The target is a putative acetolactate synthase small subunit.

Target sequence (residues written without a prefix): MRYQLDLVLKPVEGALLRAIGMAERRGFAPLSIRGASAADDAGRWHLQMVVDGTRPGESLRLQMEKVYDCESVRVTALDVAP

Starting antibody Fv (heavy chain H: and light chain L:, each numbered sequentially): VH: QVQLQESGPGLVKPSETLSLTCTVSGFSDNNNIIHWVRQAPGKGLEWLGVIYPNLTTFYNTPFTSRLTISVDTSKNQFSLKLSSVTAADTAVYYCARELFLSLAHWGQGTLVTVSS VL: EIVLTQSPDFQSVTPKEKVTITCRASQSVFGNLHWYQQKPDQSPKLLIKHASLLASGIPSRFSGSGSGTDFTLTINSLEAEDAATYYCQQSDVYPSTFGQGTKLEIK

A model of the two together, with the target as the first chain:
Amino acid sequence: MRYQLDLVLKPVEGALLRAIGMAERRGFAPLSIRGASAADDAGRWHLQMVVDGTRPGESLRLQMEKVYDCESVRVTALDVAP
Amino acid sequence: QVQLQESGPGLVKPSETLSLTCTVSGFSDNNNIIHWVRQAPGKGLEWLGVIYPNLTTFYNTPFTSRLTISVDTSKNQFSLKLSSVTAADTAVYYCARELFLSLAHWGQGTLVTVSS
Amino acid sequence: EIVLTQSPDFQSVTPKEKVTITCRASQSVFGNLHWYQQKPDQSPKLLIKHASLLASGIPSRFSGSGSGTDFTLTINSLEAEDAATYYCQQSDVYPSTFGQGTKLEIK
């Protein structure tokens, strides 16, 4: 099953790599990654990833919400791969 | 200077299809997540649906059989089509751009009246 | 579907007073709760994002708090220009939903 992961991350060192790594370690393989620091939002990272995994997307959402760096997350099941 | 502008006919006859366009400008990238929201006169906000850059769409449950949201990527123009309209579909229709999971930018809205 | 219930539906308020508006979700939305201000004949305007973060250009008299199911919008010292309808919105799951709105009027 493929999912889009929309994340808002705190502008702290290592937040981006920790978020990507956590998804991968939990069995959600990254297929595409887009992101940028948002100057008009105090430097917060907006990260969009498409991932592939066999676990429910809800489990990924709950895990991401445990990450200190993560201010917001949305996990969306996709109809079509990116 | 992000700008969203809704356009389309102000009057639609019952049973016909309501068709609106949202033109998005003032961004340096074209990776837009666009939502549609409507507001009947004197009522609250009603979320209609969303389209992602990969063309994935989600619709509010009452509209799944009548609503189509699409994009013309060459023009950065988003479209809403609502078929089989009735007087209950009379509303101001907004497009809004999501930024960081919230609806940061809104168009000015366009009133659509469904009347014979 | 997640239902958002705002309280009160309507409030008449004297300038300079503190105003509190609540939004209760039918299930946890974590921090994915946003507040919008809408003045008559205008589009909604983003006010508070992610429960507690002030949107760009919004005066510091506005603040938000909460997580999970119970959220609060606070105006610490009401100004006449704050007369508007306020909506909460959850972006946690689709379909996204709005609260029914809270209308503030100036006495």

All complexes here are computer models, and the binding outcomes drawn from them are predictions, not measurements.

## Variant 1

Q: Does H:L99K strengthen binding to the target?

A: Yes, predicted binding is much stronger. The leucine in CDR-H3 has no lasting contact with the target, whereas the lysine forms a salt bridge with D40 in a target loop, which probably drives the gain. Elsewhere, H:I33 now rests against Q48 and H:Y52 touches and hydrogen-bonds to D6, while L:N32 and L:H50 lose their hydrogen bonds to S72. This variant becomes the parent for further mutation.

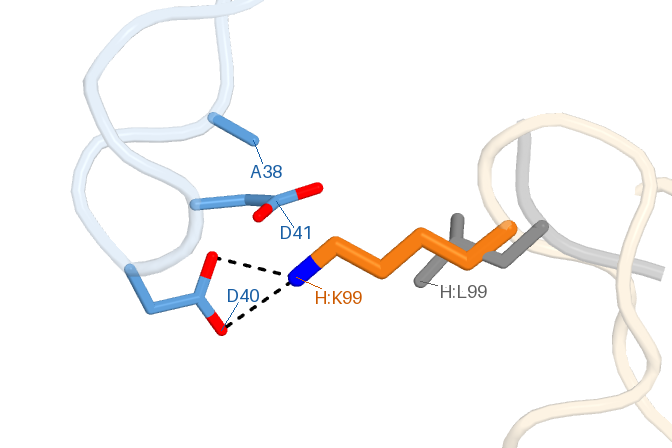
H:L99K near target A38, D40 and D41, with the old side chain gray, the new one orange and target residues blue. These views use one predicted model apiece and draw its polar contacts as dashes; the text goes by what most predictions agree on, which may be fewer bonds.

## Variant 2

Q: Would L:Y94P disrupt binding?

A: Yes, severe disruption is predicted. This CDR-L3 tyrosine hydrogen-bonds to R74 and lies against both R74 and T76 on a target strand. Proline has neither its reach nor its hydroxyl, which may be why the variant cannot be placed reliably on the target. The parent is kept.

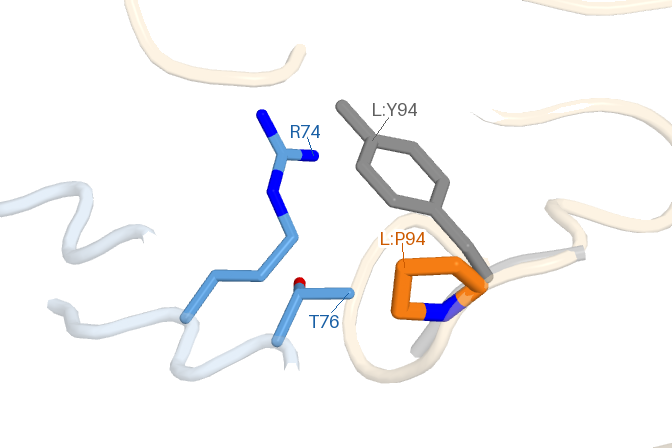
L:Y94P laid onto the parent's pose, beside target R74 and T76.

## Variant 3

Q: Is the L:Y94M variant going to bind worse?

A: Yes, it is predicted to bind far worse, and its position on the target is uncertain. Methionine is flexible and hydrophobic, without proline's backbone constraint. That both fare poorly suggests the surface at R74 and T76 favors tyrosine's ring, its hydroxyl or both. L:Y94 stays.

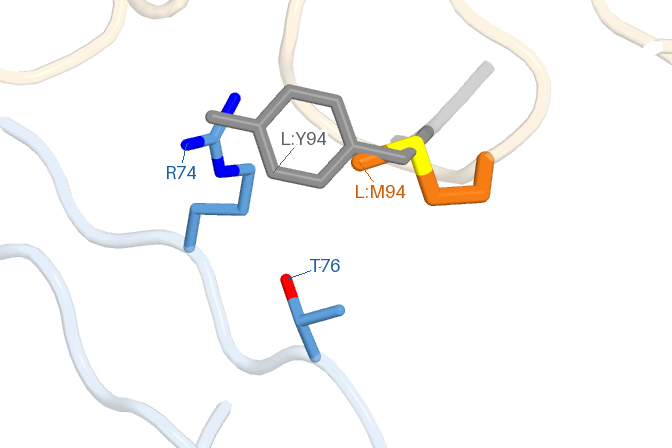
L:Y94M beside target R74 and T76.

## Variant 4

Q: After the H:L101W mutation, does binding go down?

A: Yes, predicted binding drops steeply. In the parent, this CDR-H3 leucine sits against the strand residues V8 and R74. Tryptophan may be too bulky for that space, although there is no dependable model of the complex to confirm a clash. The mutation is dropped.

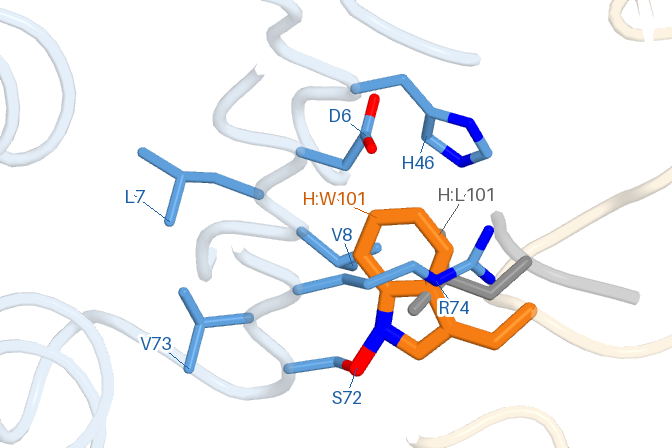
H:L101W among target residues including D6, V8, H46 and R74.

## Variant 5

Q: Would H:N54Y together with H:F58Q make the binder better?

A: Probably not; it looks far worse in the prediction, with no clear binding arrangement. In the parent's CDR-H2, H:N54 hydrogen-bonds to Q4, and H:F58 covers Q4, T76 and L78. A large tyrosine could upset the hydrogen bond, and glutamine offers less nonpolar surface than phenylalanine. Either could be responsible, and neither is kept.

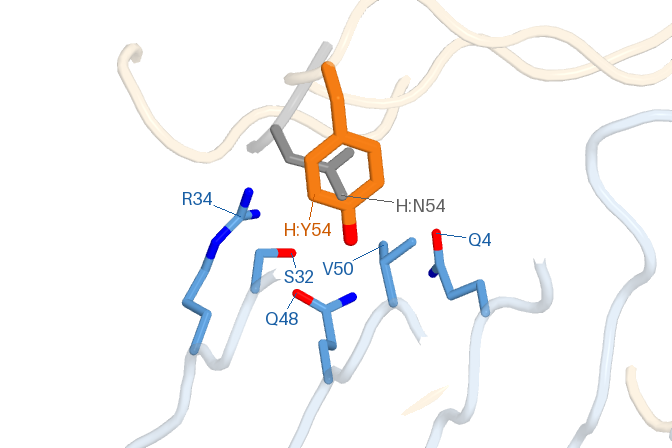
H:N54Y with target Q4, S32, R34, Q48 and V50.

## Variant 6

Q: Does H:F100H strengthen binding?

A: No, binding is predicted to be much weaker. This CDR-H3 phenylalanine nestles among V8, A38, D41, R44, W45 and H46, where strands meet a loop. The smaller, more polar histidine probably fills that site less well, though the model cannot locate the variant with confidence. H:F100 stays.

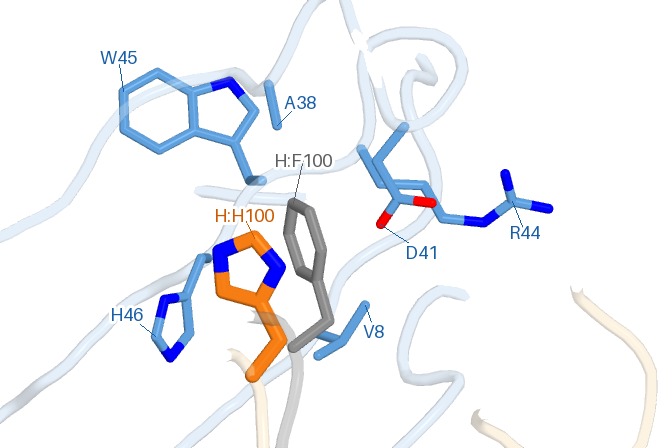
H:F100H with target V8, A38, D41, R44, W45 and H46.

## Variant 7

Q: Would H:N31W disrupt binding?

A: Yes, predicted binding weakens. The CDR-H1 asparagine lies against R34. Tryptophan keeps that contact and also touches and hydrogen-bonds to Q48. However, H:I33 loses Q48, and H:Y52 loses both its packing and its hydrogen bond with D6. The larger ring seems to cost its neighbors more than it adds, and the parent is retained.

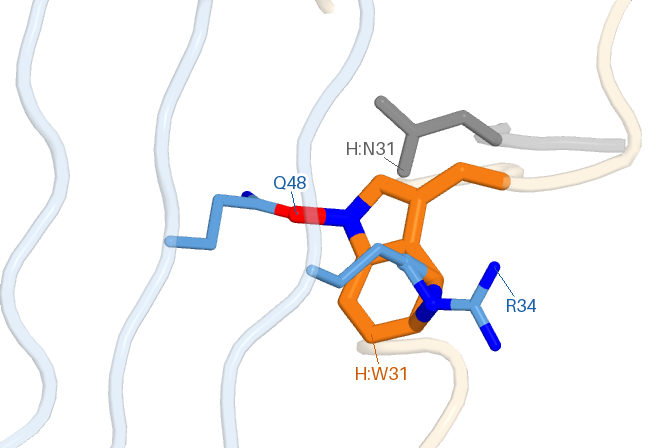
H:N31W beside target R34 and Q48.

## Variant 8

Q: Is the variant with H:F58Y and L:S91D going to bind worse?

A: Yes, far worse by prediction, and no trustworthy complex emerges. H:F58Y adds a hydroxyl to the ring that covers Q4, T76 and L78. In CDR-L3, L:S91 hydrogen-bonds to R74 through its backbone, so an acidic side chain need not gain a salt bridge there. Burying either new polar group could be costly, but their effects cannot be separated. Both are dropped.

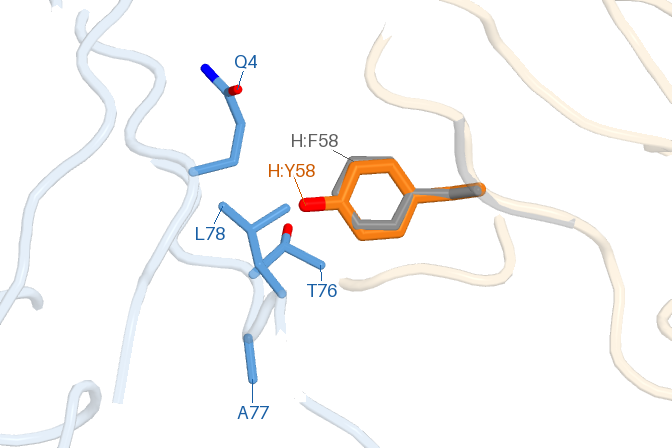
H:F58Y laid onto the parent's pose, near target Q4, T76, A77 and L78.

## Variant 9

Q: After H:Y52Q and L:F30N, does binding go down?

A: Yes, predicted binding falls. H:Y52 in CDR-H2 rests on Q4 and D6 and hydrogen-bonds to D6 and R74; glutamine bonds to Q4 and Q48 instead. L:F30 in CDR-L1 leans on the helix residues R61 and E65, which asparagine only grazes. H:N31 gains a hydrogen bond to R34, apparently too little to compensate. The loss of either ring may matter, and the parent stands.

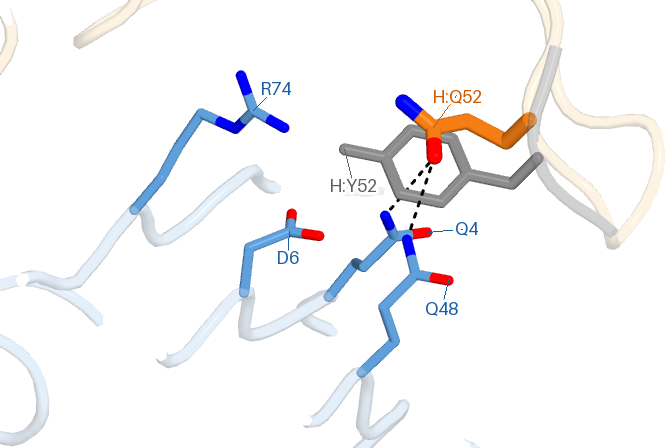
H:Y52Q with target Q4, D6, Q48 and R74.

## Variant 10

Q: Would H:K99E make the binder better?

A: Probably not; predicted binding is far worse, and the binder's placement becomes unreliable. Glutamate cannot replace the lysine's salt bridge with D40 and would probably be repelled by D40 and D41. With leucine also faring worse than lysine, this acidic loop appears to favor a positive partner. H:K99 stays.

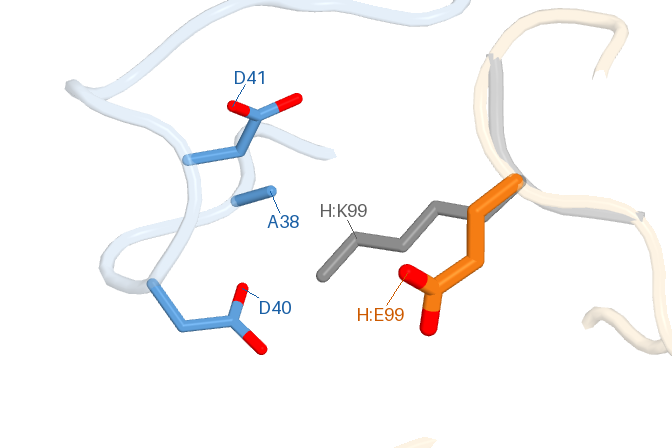
H:K99E laid onto the parent's pose, near target A38, D40 and D41.

## Variant 11

Q: Do H:L101A and L:K49Q together strengthen binding?

A: Yes, predicted binding is stronger. The leucine's contacts with V8 and R74 give way to an alanine against D6. In the light-chain framework, the lysine's salt bridge with D41 is lost, and glutamine just brushes H46.

The binder also shifts on the target. H:Y52 leaves D6 for L78, H:F100 gains G35 and Q48, and H:I33 loses its packing against Q48. A smaller side chain at H:101 may allow a better fit, consistent with tryptophan's poor showing, but neither mutation is tested alone. Both carry forward in the new parent.

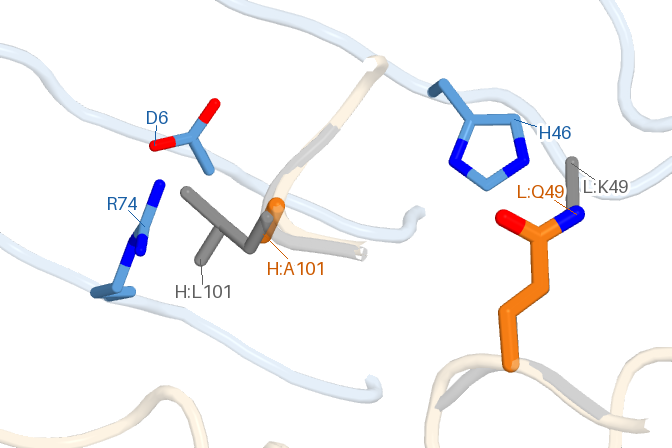
H:L101A and L:K49Q near target D6, H46 and R74, with the old binder laid onto the new pose.

## Variant 12

Q: Would H:N54E with H:T56I disrupt binding?

A: Yes, the predicted loss is large, with no convincing placement on the target. In the parent, H:N54 only skims L78, while H:T56 sits against it. Isoleucine might seem a natural partner for leucine, but it adds bulk and removes a hydroxyl, and glutamate brings a charge near that nonpolar side chain. The cause remains unresolved, and both are dropped.

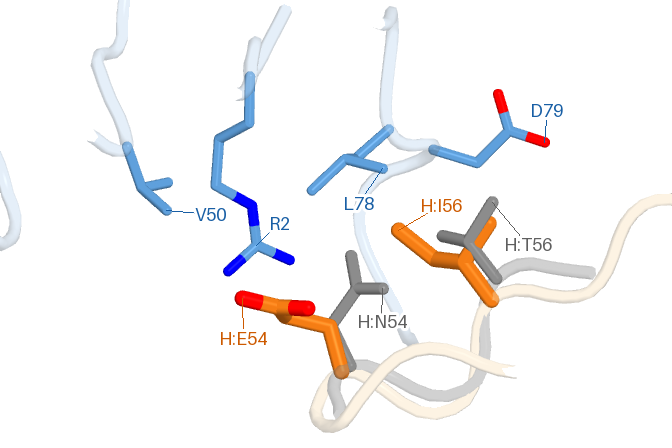
H:T56I and H:N54E laid onto the parent's pose, near target R2, V50, L78 and D79.

## Variant 13

Q: Is the L:F30H variant going to bind worse?

A: No, it is predicted to bind better. Phenylalanine presses against R61 and E65, whereas histidine makes only glancing contact with them, so the contacts alone do not explain the gain. A polar ring may be more comfortable beside these charged helix residues. This also cautions against blaming the earlier H:Y52Q and L:F30N result on lost helix packing. The variant becomes the parent.

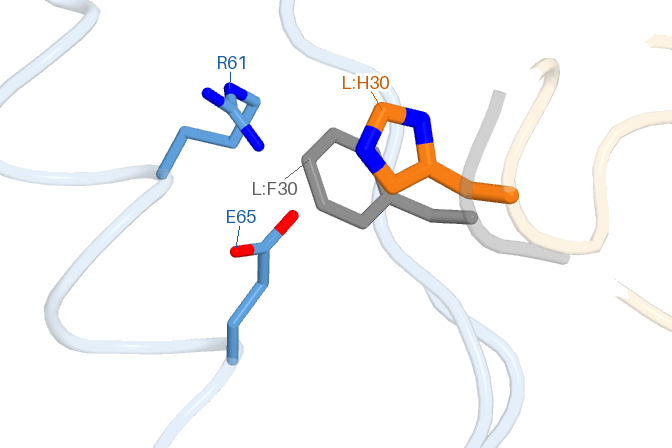
L:F30H beside target R61 and E65.

## Variant 14

Q: After H:I33L and H:Y52V, does binding go down?

A: Yes, predicted binding falls sharply, and the modeled complex is no longer well defined. H:I33 in CDR-H1 hardly reaches Q4 and Q48, while H:Y52 lies against L78. Valine may be too short to keep that contact, though leucine's different branching could also disturb the fit. The parent is kept.

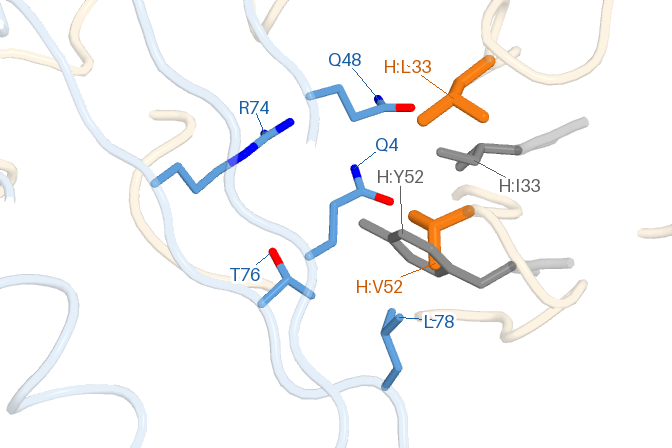
H:Y52V and H:I33L with target Q4, Q48, R74, T76 and L78.

## Variant 15

Q: Would H:E98P make the binder better?

A: Probably not; the prediction is far worse and gives no reliable binding orientation. This CDR-H3 glutamate forms a salt bridge with R74, despite lying near the like-charged D6. Proline would relieve that repulsion, but losing the bridge and possibly bending the loop seem to cost much more. H:E98 stays.

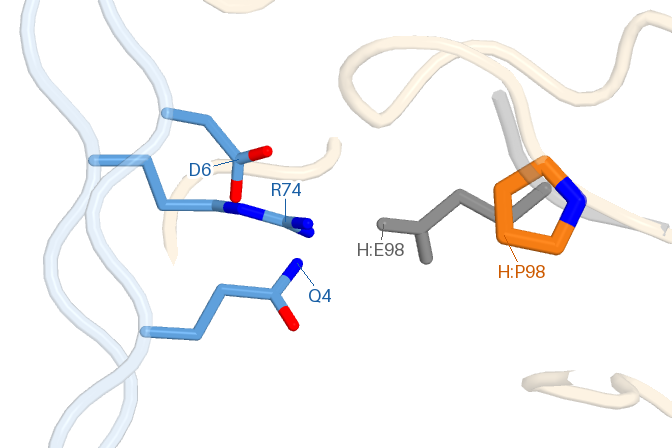
H:E98P laid onto the parent's pose, near target Q4, D6 and R74.

## Variant 16

Q: Does H:D29L strengthen binding?

A: No, computed binding is much weaker. The CDR-H1 aspartate forms a salt bridge with R34, while leucine finds no consistent partner on the target. The hydrogen bond from H:N31 to Q48 and the contact between L:L53 and V8 also disappear, suggesting that the charge pair helps steady the wider interface. The mutation is dropped.

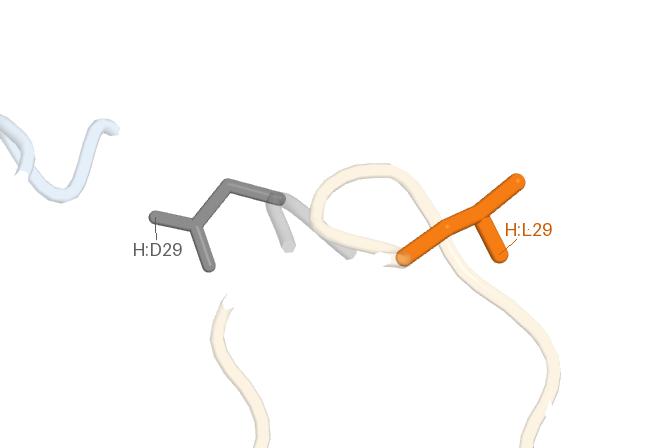
H:D29L with the old binder laid onto the new pose and no target residue close enough to draw.

## Variant 17

Q: Would L:D92T disrupt binding?

A: No, predicted binding stays about the same. Aspartate and threonine alike scarcely meet R74, so this CDR-L3 side chain probably contributes little. L:H30 gains contacts with E65 and S72 and a hydrogen bond to the V73 backbone, while L:Q49 loses its packing against H46. With no clear net benefit, the parent is retained.

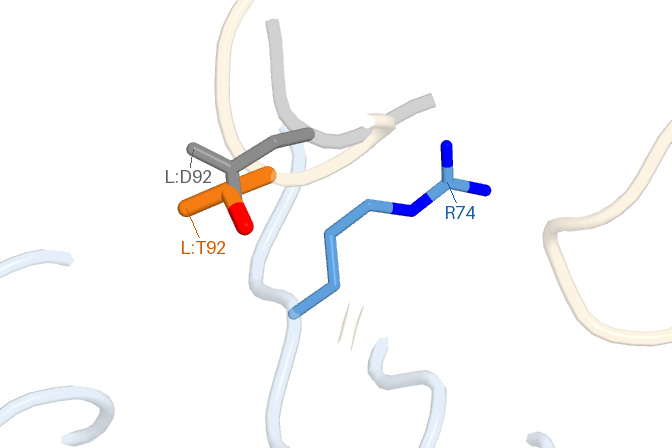
L:D92T beside target R74.

## Variant 18

Q: Is the H:D29Q variant going to bind worse?

A: Yes, it is expected to bind worse. Glutamine gives up the salt bridge with R34 and makes no stable target contact, and H:N31 again loses its hydrogen bond to Q48. The penalty is smaller than with leucine, suggesting that polarity helps but cannot replace the negative charge. H:D29 stays.

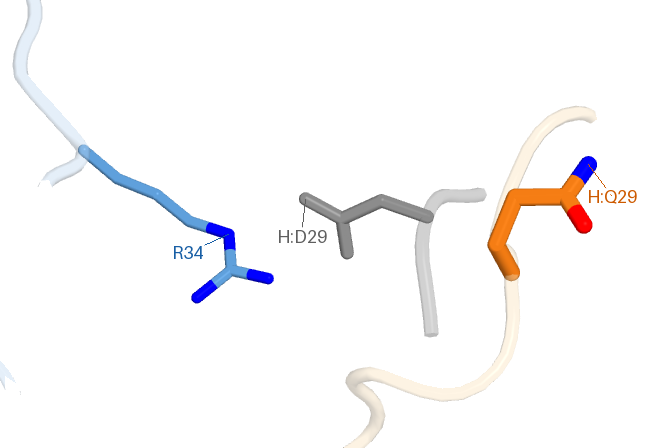
H:D29Q beside target R34.

## What the predictions favor

The best design overall is variant 13, which carries H:L99K, H:L101A, L:K49Q and L:F30H. It is predicted to bind far better than the start, and its interface is modeled with confidence.

Its sequence: VH: QVQLQESGPGLVKPSETLSLTCTVSGFSDNNNIIHWVRQAPGKGLEWLGVIYPNLTTFYNTPFTSRLTISVDTSKNQFSLKLSSVTAADTAVYYCAREKFASLAHWGQGTLVTVSS VL: EIVLTQSPDFQSVTPKEKVTITCRASQSVHGNLHWYQQKPDQSPKLLIQHASLLASGIPSRFSGSGSGTDFTLTINSLEAEDAATYYCQQSDVYPSTFGQGTKLEIK

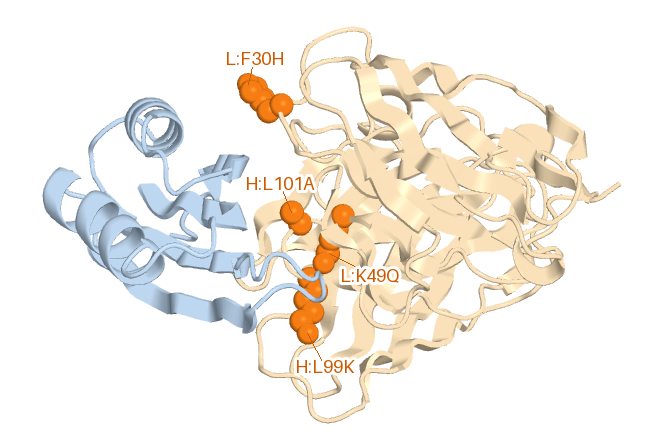
The whole final complex, with the target pale blue, the binder pale orange and side chains that differ from the start as orange spheres.

The predictions favor matched charges: an acidic H:D29 for R34, an acidic H:E98 for R74, and a basic H:K99 toward the D40 loop. The lysine brings the largest gain, although its salt bridge is not among the main contacts in the final model.

They also favor aromatic side chains against the target's strands. The clearest cases are H:F100, on G35, A36, H46 and Q48, and L:Y94, on T76. H:Y52 and H:T56 on L78 and H:F58 on T76 look worth keeping too, though they are changed only in pairs. A small H:A101 against D6 is favored in combination with a neutral L:Q49, which hydrogen-bonds to H46 in the final model. Beside the charged helix, histidine is preferred to phenylalanine at L:30.

The predictions argue against removing or reversing the matched charges, replacing the rings of H:F100 or L:Y94, and putting tryptophan at H:31 or H:101. A larger side chain can add contacts of its own and still weaken predicted binding if its neighbors lose theirs.